# Fitting a helical minibinder to a bacterial 5'-nucleotidase domain protein

A surface that mixes greasy patches with charges of both signs poses an awkward chemical problem. A binder has to cover the exposed leucines and aromatic rings, yet any polar group it buries along the way gives up water and needs a new partner. The site here, on a bacterial 5'-nucleotidase C-terminal domain-containing protein, is such a surface.

The target sequence: MKVFALSLLVMLMTFAFADDPEHGAFLPAQAAADVLKDYAGADGAFLGAGLIKKTYVADDLSTLLQYPTDELVIVKLNGAQIKQALERSLSLYPEANSSFLQLSGFDVVFAKVSNNGQHIVQVKCNGSDLDESKNYQIAMPSSLGRGGLGYFKIWDKAKITKTFSGVTVETVLKGKRYVETSPRWVASGS

The starting design, a 66-residue minibinder: NDKKSKKEQYKKIQDIIINIRTLVKSIENLIKRLKKSKNKKQAKKMLKEYIEEMKEDLDILIALLD

The predicted pose of the binder on its target:
Amino acid sequence: MKVFALSLLVMLMTFAFADDPEHGAFLPAQAAADVLKDYAGADGAFLGAGLIKKTYVADDLSTLLQYPTDELVIVKLNGAQIKQALERSLSLYPEANSSFLQLSGFDVVFAKVSNNGQHIVQVKCNGSDLDESKNYQIAMPSSLGRGGLGYFKIWDKAKITKTFSGVTVETVLKGKRYVETSPRWVASGS
Amino acid sequence: NDKKSKKEQYKKIQDIIINIRTLVKSIENLIKRLKKSKNKKQAKKMLKEYIEEMKEDLDILIALLD
């Protein structure tokens, strides 16, 4: 076996992505999350799969949105709460999960098979290891920011530190072009 | 000011309805897969979480009508 062929096979086995947002990294939603994060000036952004359509127009990321009238908000979460949310996204892996989060500002390496109900191997926030005690600012559509898609036991509207009043996620994403990025959910070797 | 207050109330109702619609869709999808799920215990836990959130949303909606 040639080293090049083995390296390519290993690289393919470490990526976890999907054609829809309920199973793994969905790159158009990652691009949309980047735009929300940058607009908000936040550390990261979350988009829940239940808020995203499976079809979109590459020159207009707002077409991804199931609920375009949601306002943009910033939620304050510590790293432990972020890890808890990321584990919840993985809790049915590889089965479809409408609560699955699409990410900006976070890179997750996970095991496909859980260890005592936990899948996460590593989480980085903007290149640094996630600090479980540190507070992070997370941009979200307001429905998710209030704890929607079943996140209400990890956060609710009391954790919203800013609402961009009159600014909808549609307004922020309208006319924004898809820019391809690396998957932010990456399976470790199995 | 009265128009602003009614407009703000309608927005709160609309926000709750949106959340309820997402929960109904999530519940429906999860129930369809439950029998075939290889992780039924976790799936039931998530289903319960969706239902608990919906109960809170319904209470809020009722309160907004009082």

All structures and changes in binding here are predicted rather than measured.

The binder meets the target with two helices and the loop between them. On helix 1, D15 rests against the target's R146, while I18 and T22 lie on the target's Y67. The loop hydrogen-bonds to the target's S91 and E95. Helix 2 covers the target's L92, L149 and F152 and forms salt bridges with its R88 and K153. Each trial mutates the running best, which at first is this starting design.

## 1. M46→Q

For M46→Q, the predicted outcome is a large loss of affinity. M46, on the binder's helix 2, lies against the target's L92, and with glutamine there the binder has no reliable placement. Glutamine is about as long as methionine but ends in a polar amide, which probably makes a poor neighbour for leucine. The mutation is dropped.

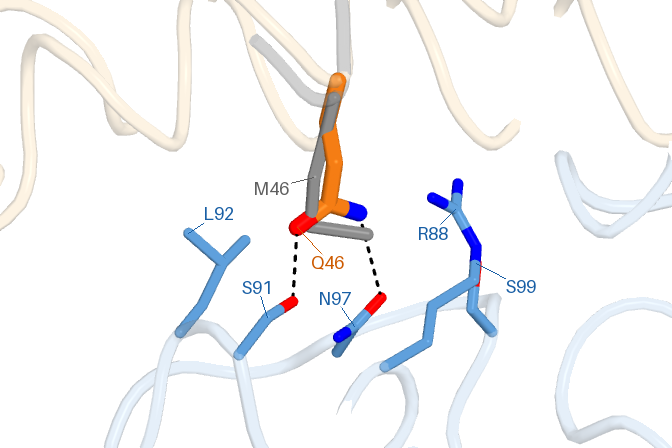
M46→Q, with the old side chain in gray, the new one in orange, and target residues R88, S91, L92, N97 and S99 in blue. Only one of the repeated predictions is pictured each time, with dashes for its possible hydrogen bonds; the text counts only contacts that most of the models share.

## 2. E49→V

Under E49→V, predicted binding to the target is severely impaired. E49 on helix 2 forms a salt bridge with the target's R88, and the variant settles into no convincing complex. Valine is short, uncharged and less at home in a helix, so the lost charge pair is a likely cause, though perhaps not the only one. E49 stays.

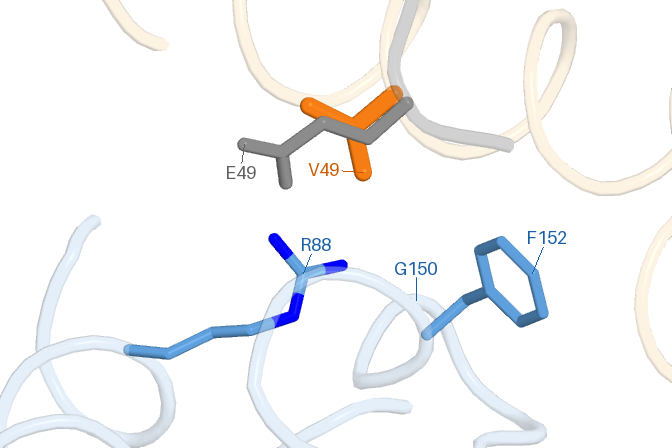
E49→V beside target residues R88, G150 and F152.

## 3. I18→Y + L30→I

The I18→Y + L30→I change seems to hurt badly in the prediction. On helix 1, I18 leans on the target's Y67, while L30 only grazes the target's L92. The variant's position is too uncertain to read new contacts from. Tyrosine may be too bulky, or the branching of isoleucine may disturb the helix, but the effects cannot be separated. Neither mutation is kept.

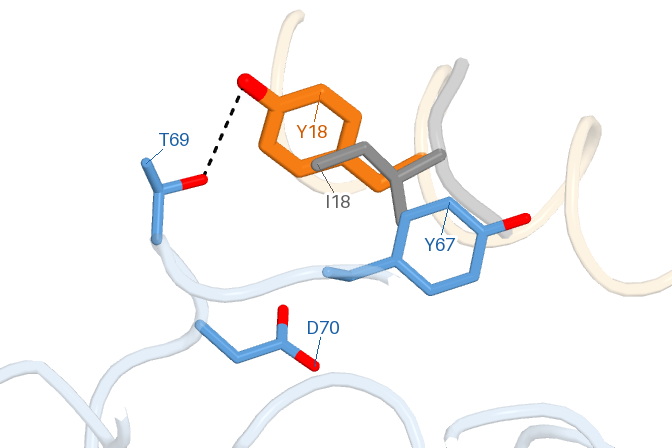
I18→Y with target residues Y67, T69 and D70.

## 4. D15→T + E56→M

Modelling D15→T + E56→M suggests better binding to the target. On helix 1, D15 touches the target's R146; T15 keeps that contact and also fits against the target's S142 and S143. On helix 2, M56 lies on the target's F152, as E56 did. Elsewhere, the binder's I18 now reaches the target's D70 and S143, and its R21 meets the target's Y67.

Threonine may be easier to bury than aspartate, and methionine generally suits an aromatic ring better than glutamate does. Either or both could account for the gain. The pair enters the running best.

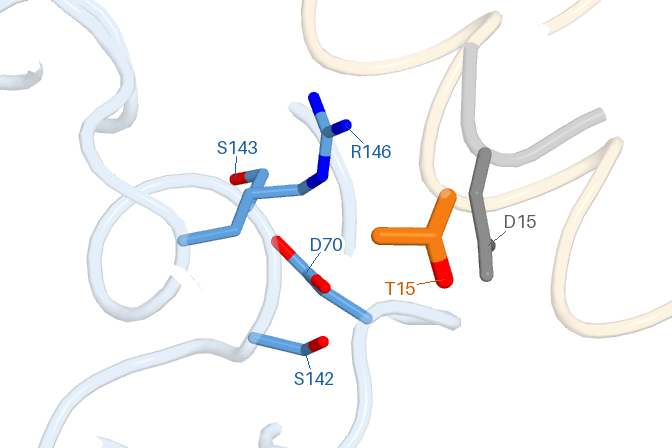
D15→T among target residues D70, S142, S143 and R146.

## 5. I18→N

Here's what I18→N does to this binder: it lowers predicted affinity. I18 spans the target's Y67, D70 and S143, whereas asparagine holds only Y67. The binder's E53 also loses a hydrogen bond to the backbone of the target's G148. New contacts, from the binder's T22 to Y67 and its N39 to the target's L92, do not compensate. A small polar amide seems to fill this space less well, and I18 is retained.

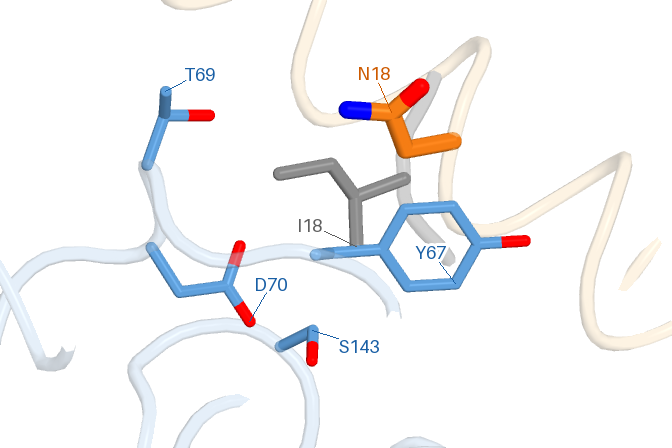
I18→N with target residues Y67, T69, D70 and S143.

## 6. K25→W + L30→F

For K25→W + L30→F, the prediction is a loss of affinity. On helix 1, K25 and L30 only brush the target's Q66 and L92, respectively. Afterwards, W25 lies against the target's S98, and both F30 and the binder's A43 press on L92. These added contacts do not explain the loss, and neither mutation can be singled out. Both are discarded.

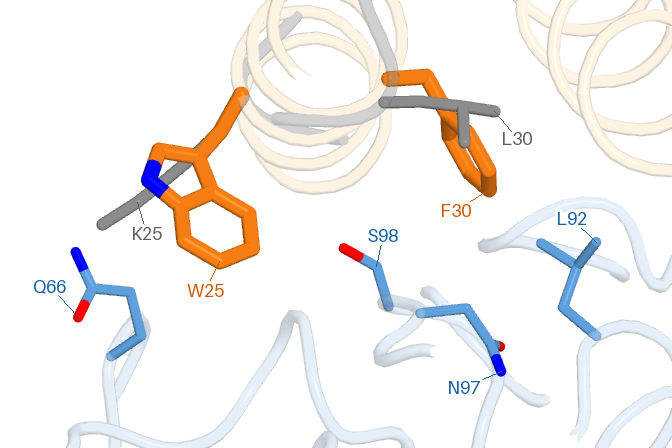
K25→W + L30→F near target residues Q66, L92, N97 and S98.

## 7. A43→T

Computed binding under A43→T is greatly impaired. A43 on helix 2 sits just within reach of the target's L92. Threonine makes no consistent contact with the target, and the binder takes up a different pose. Perhaps a larger, branched side chain does not fit where alanine does, or it unsettles the start of the helix. The running best keeps A43.

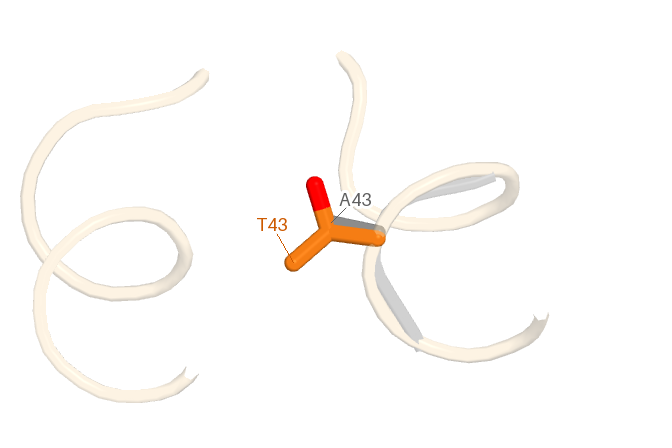
A43→T, with the old binder laid onto the new pose and no target residue close enough to be drawn.

## 8. N29→Y + E52→R

The N29→Y + E52→R change is predicted to hurt a great deal. N29 on helix 1 hardly meets the target's S98, but E52 on helix 2 rests on the target's F152 and pairs with its K153. No dependable binding arrangement emerges for the variant. Arginine facing lysine is a plausible source of repulsion, although the added tyrosine could also be responsible. Neither is carried forward.

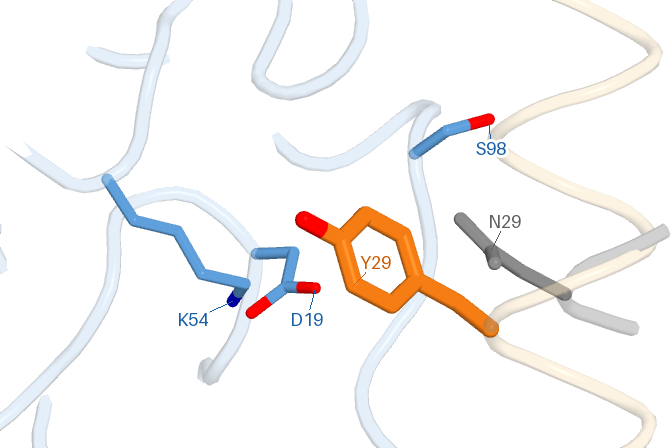
N29→Y with target residues D19, K54 and S98.

## 9. E49→R

Modelling E49→R suggests much poorer binding. The helix 2 glutamate that pairs with the target's R88 becomes a like charge, and the binder can no longer be placed with confidence. Since both valine and arginine fare badly here, the simplest inference is that the salt bridge itself matters. E49 remains.

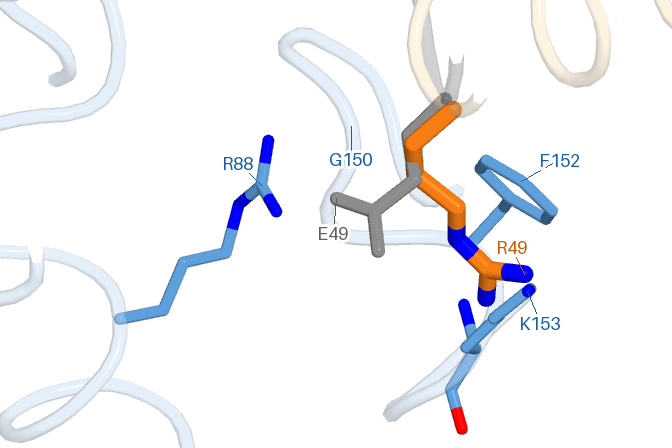
E49→R, with the variant laid onto the earlier design's pose, beside target residues R88, G150, F152 and K153.

## 10. R33→E

Here's what R33→E does: it leaves predicted affinity about the same. In the running best, R33 on helix 1 touches the target's A96, while glutamate finds no lasting partner. That contact appears dispensable. The hydrogen bond from the binder's E53 to the target's G148 goes too, hinting that its loss is not the main trouble in trial 5. The running best is unchanged.

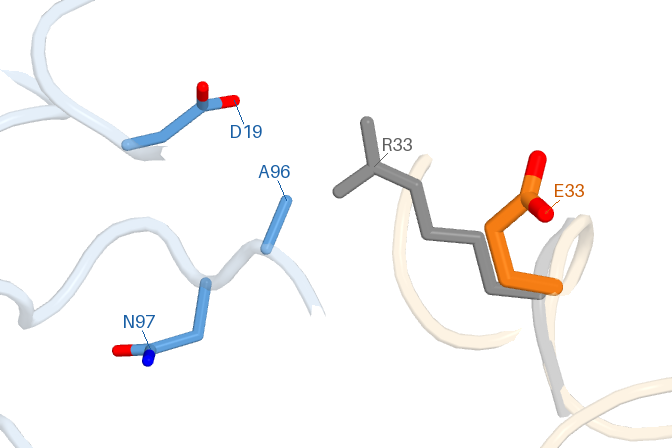
R33→E near target residues D19, A96 and N97.

## 11. N39→K

For N39→K, the predicted outcome is a gain of affinity. In the running best, the loop residue N39 merely skims the target's S91, L92 and E95. Lysine lies along L92 and hydrogen-bonds to the backbone of the target's Y93, although the binder's Q42 gives up its hydrogen bond to S91. Lysine probably suits this spot because its hydrocarbon stem can cover leucine while its amine reaches a backbone carbonyl. K39 joins the running best.

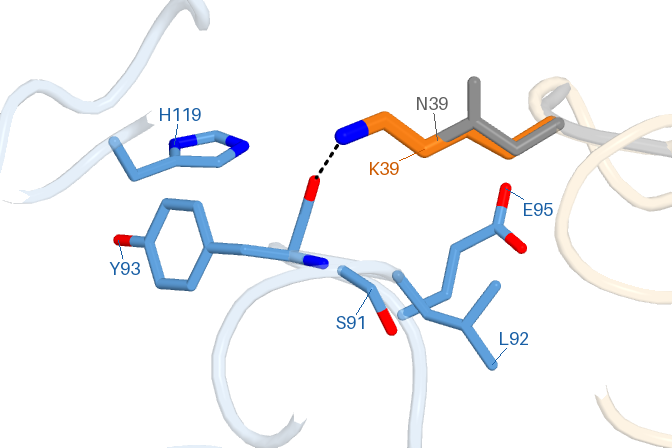
N39→K among target residues S91, L92, Y93, E95 and H119.

## 12. I18→G

Binding under I18→G is expected to be impaired. The contacts of I18 with the target's Y67, D70 and S143 shrink to a glancing touch on Y67, and the binder's nearby T15 loses the target's S142 and S143. The binder gains contact between T22 and Y67 and a hydrogen bond from E53 to the backbone of the target's L149, but these fall short. Glycine likely leaves a gap and may loosen helix 1, so I18 stays.

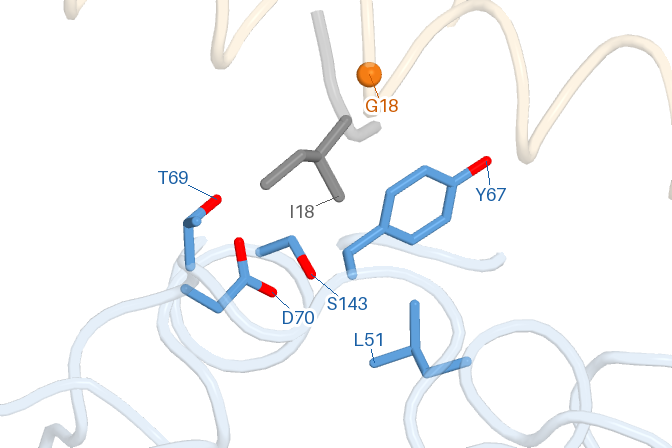
I18→G with target residues L51, Y67, T69, D70 and S143.

## 13. I18→R + M46→E

The I18→R + M46→E change seems to do serious harm to modelled binding. It puts charges on both helices, where I18 meets the target's Y67, D70 and S143 and where M46 meets the target's L92. The variant has no well-defined place on the target. Burying either charge could be costly, consistent with the polar substitutions in trials 1 and 5, but their shares are unknown. Both are dropped.

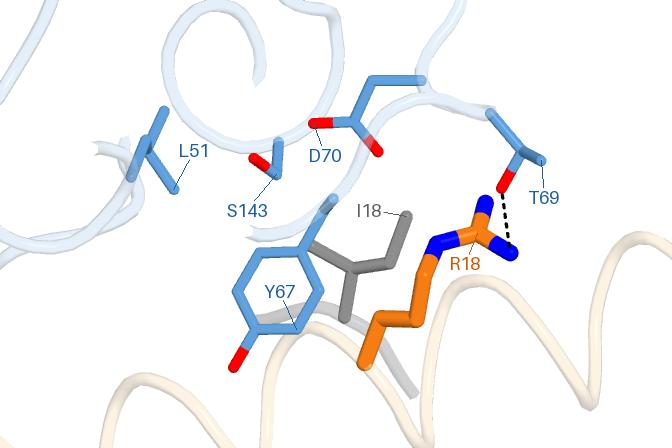
I18→R with target residues L51, Y67, T69, D70 and S143.

## 14. M46→I

Modelling M46→I suggests essentially unchanged binding. Isoleucine sits against the target's L92 just as methionine does. Set beside the glutamine result, this implies that the helix 2 position depends more on nonpolar character than on exact shape. With no clear gain, the running best keeps M46.

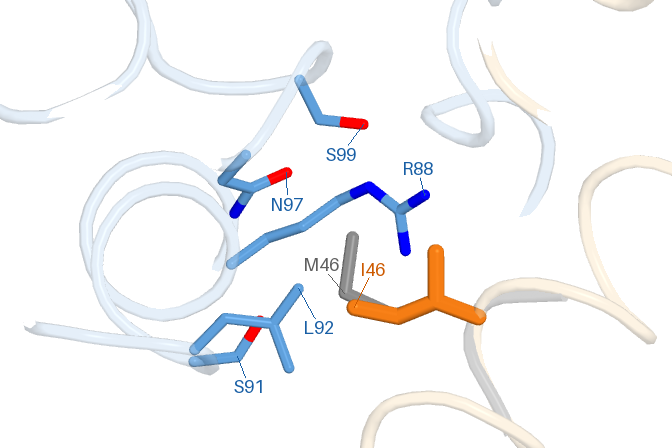
M46→I beside target residues R88, S91, L92, N97 and S99.

## 15. K12→E

Here's what K12→E does to this binder: it raises predicted affinity. K12 on helix 1 has no persistent contact with the target, whereas glutamate forms salt bridges with the target's R146 and K157. The binder's I16 also comes to rest on R146. Reversing the charge apparently lets an idle position complement a basic patch. E12 is carried forward.

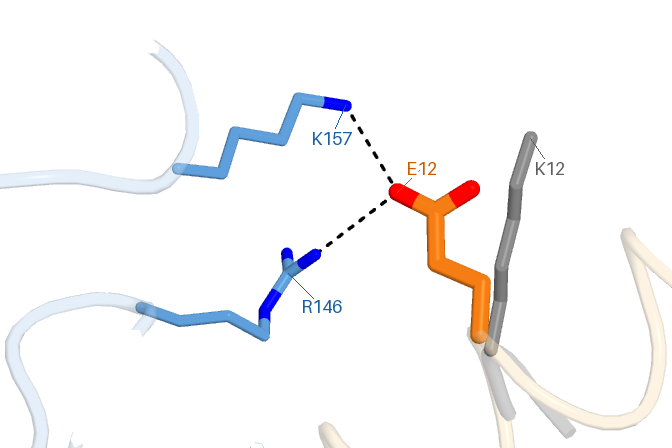
K12→E with target residues R146 and K157.

## What this target wants

The best design overall carries K12→E + D15→T + N39→K + E56→M. It is predicted to bind far better than the start, with a confidently modelled interface.

Its sequence: NDKKSKKEQYKEIQTIIINIRTLVKSIENLIKRLKKSKKKKQAKKMLKEYIEEMKMDLDILIALLD

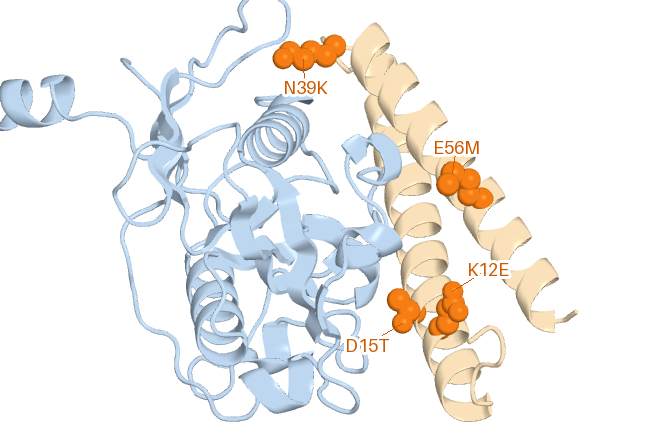
The whole final complex, with the target in pale blue, the binder in pale orange and the side chains that differ from the start as orange spheres.

The predictions favor nonpolar contacts flanked by matched charges. Binder position 18 does best with isoleucine against the target's Y67, D70 and S143, and position 46 accepts methionine or isoleucine against the target's L92. Glutamate is favored at binder position 49, opposite the target's R88, and at 12, opposite its R146 and K157. In the binder's loop, lysine at 39 provides the reach to meet the target's L92 and Y93.

Other preferences rest on paired mutations and are less certain: threonine at binder position 15 by the target's S142 and S143, methionine at 56 on its F152, and glutamate at 52 beside its K153.

The predictions argue against polar replacements at binder positions 18 and 46, removing the side chain at 18, losing the negative charge at 49, and enlarging A43 to threonine. Every variant with a new aromatic ring on helix 1 also fares worse, though always with a second mutation present. On this surface, matching the local chemistry appears to count for more than adding bulk.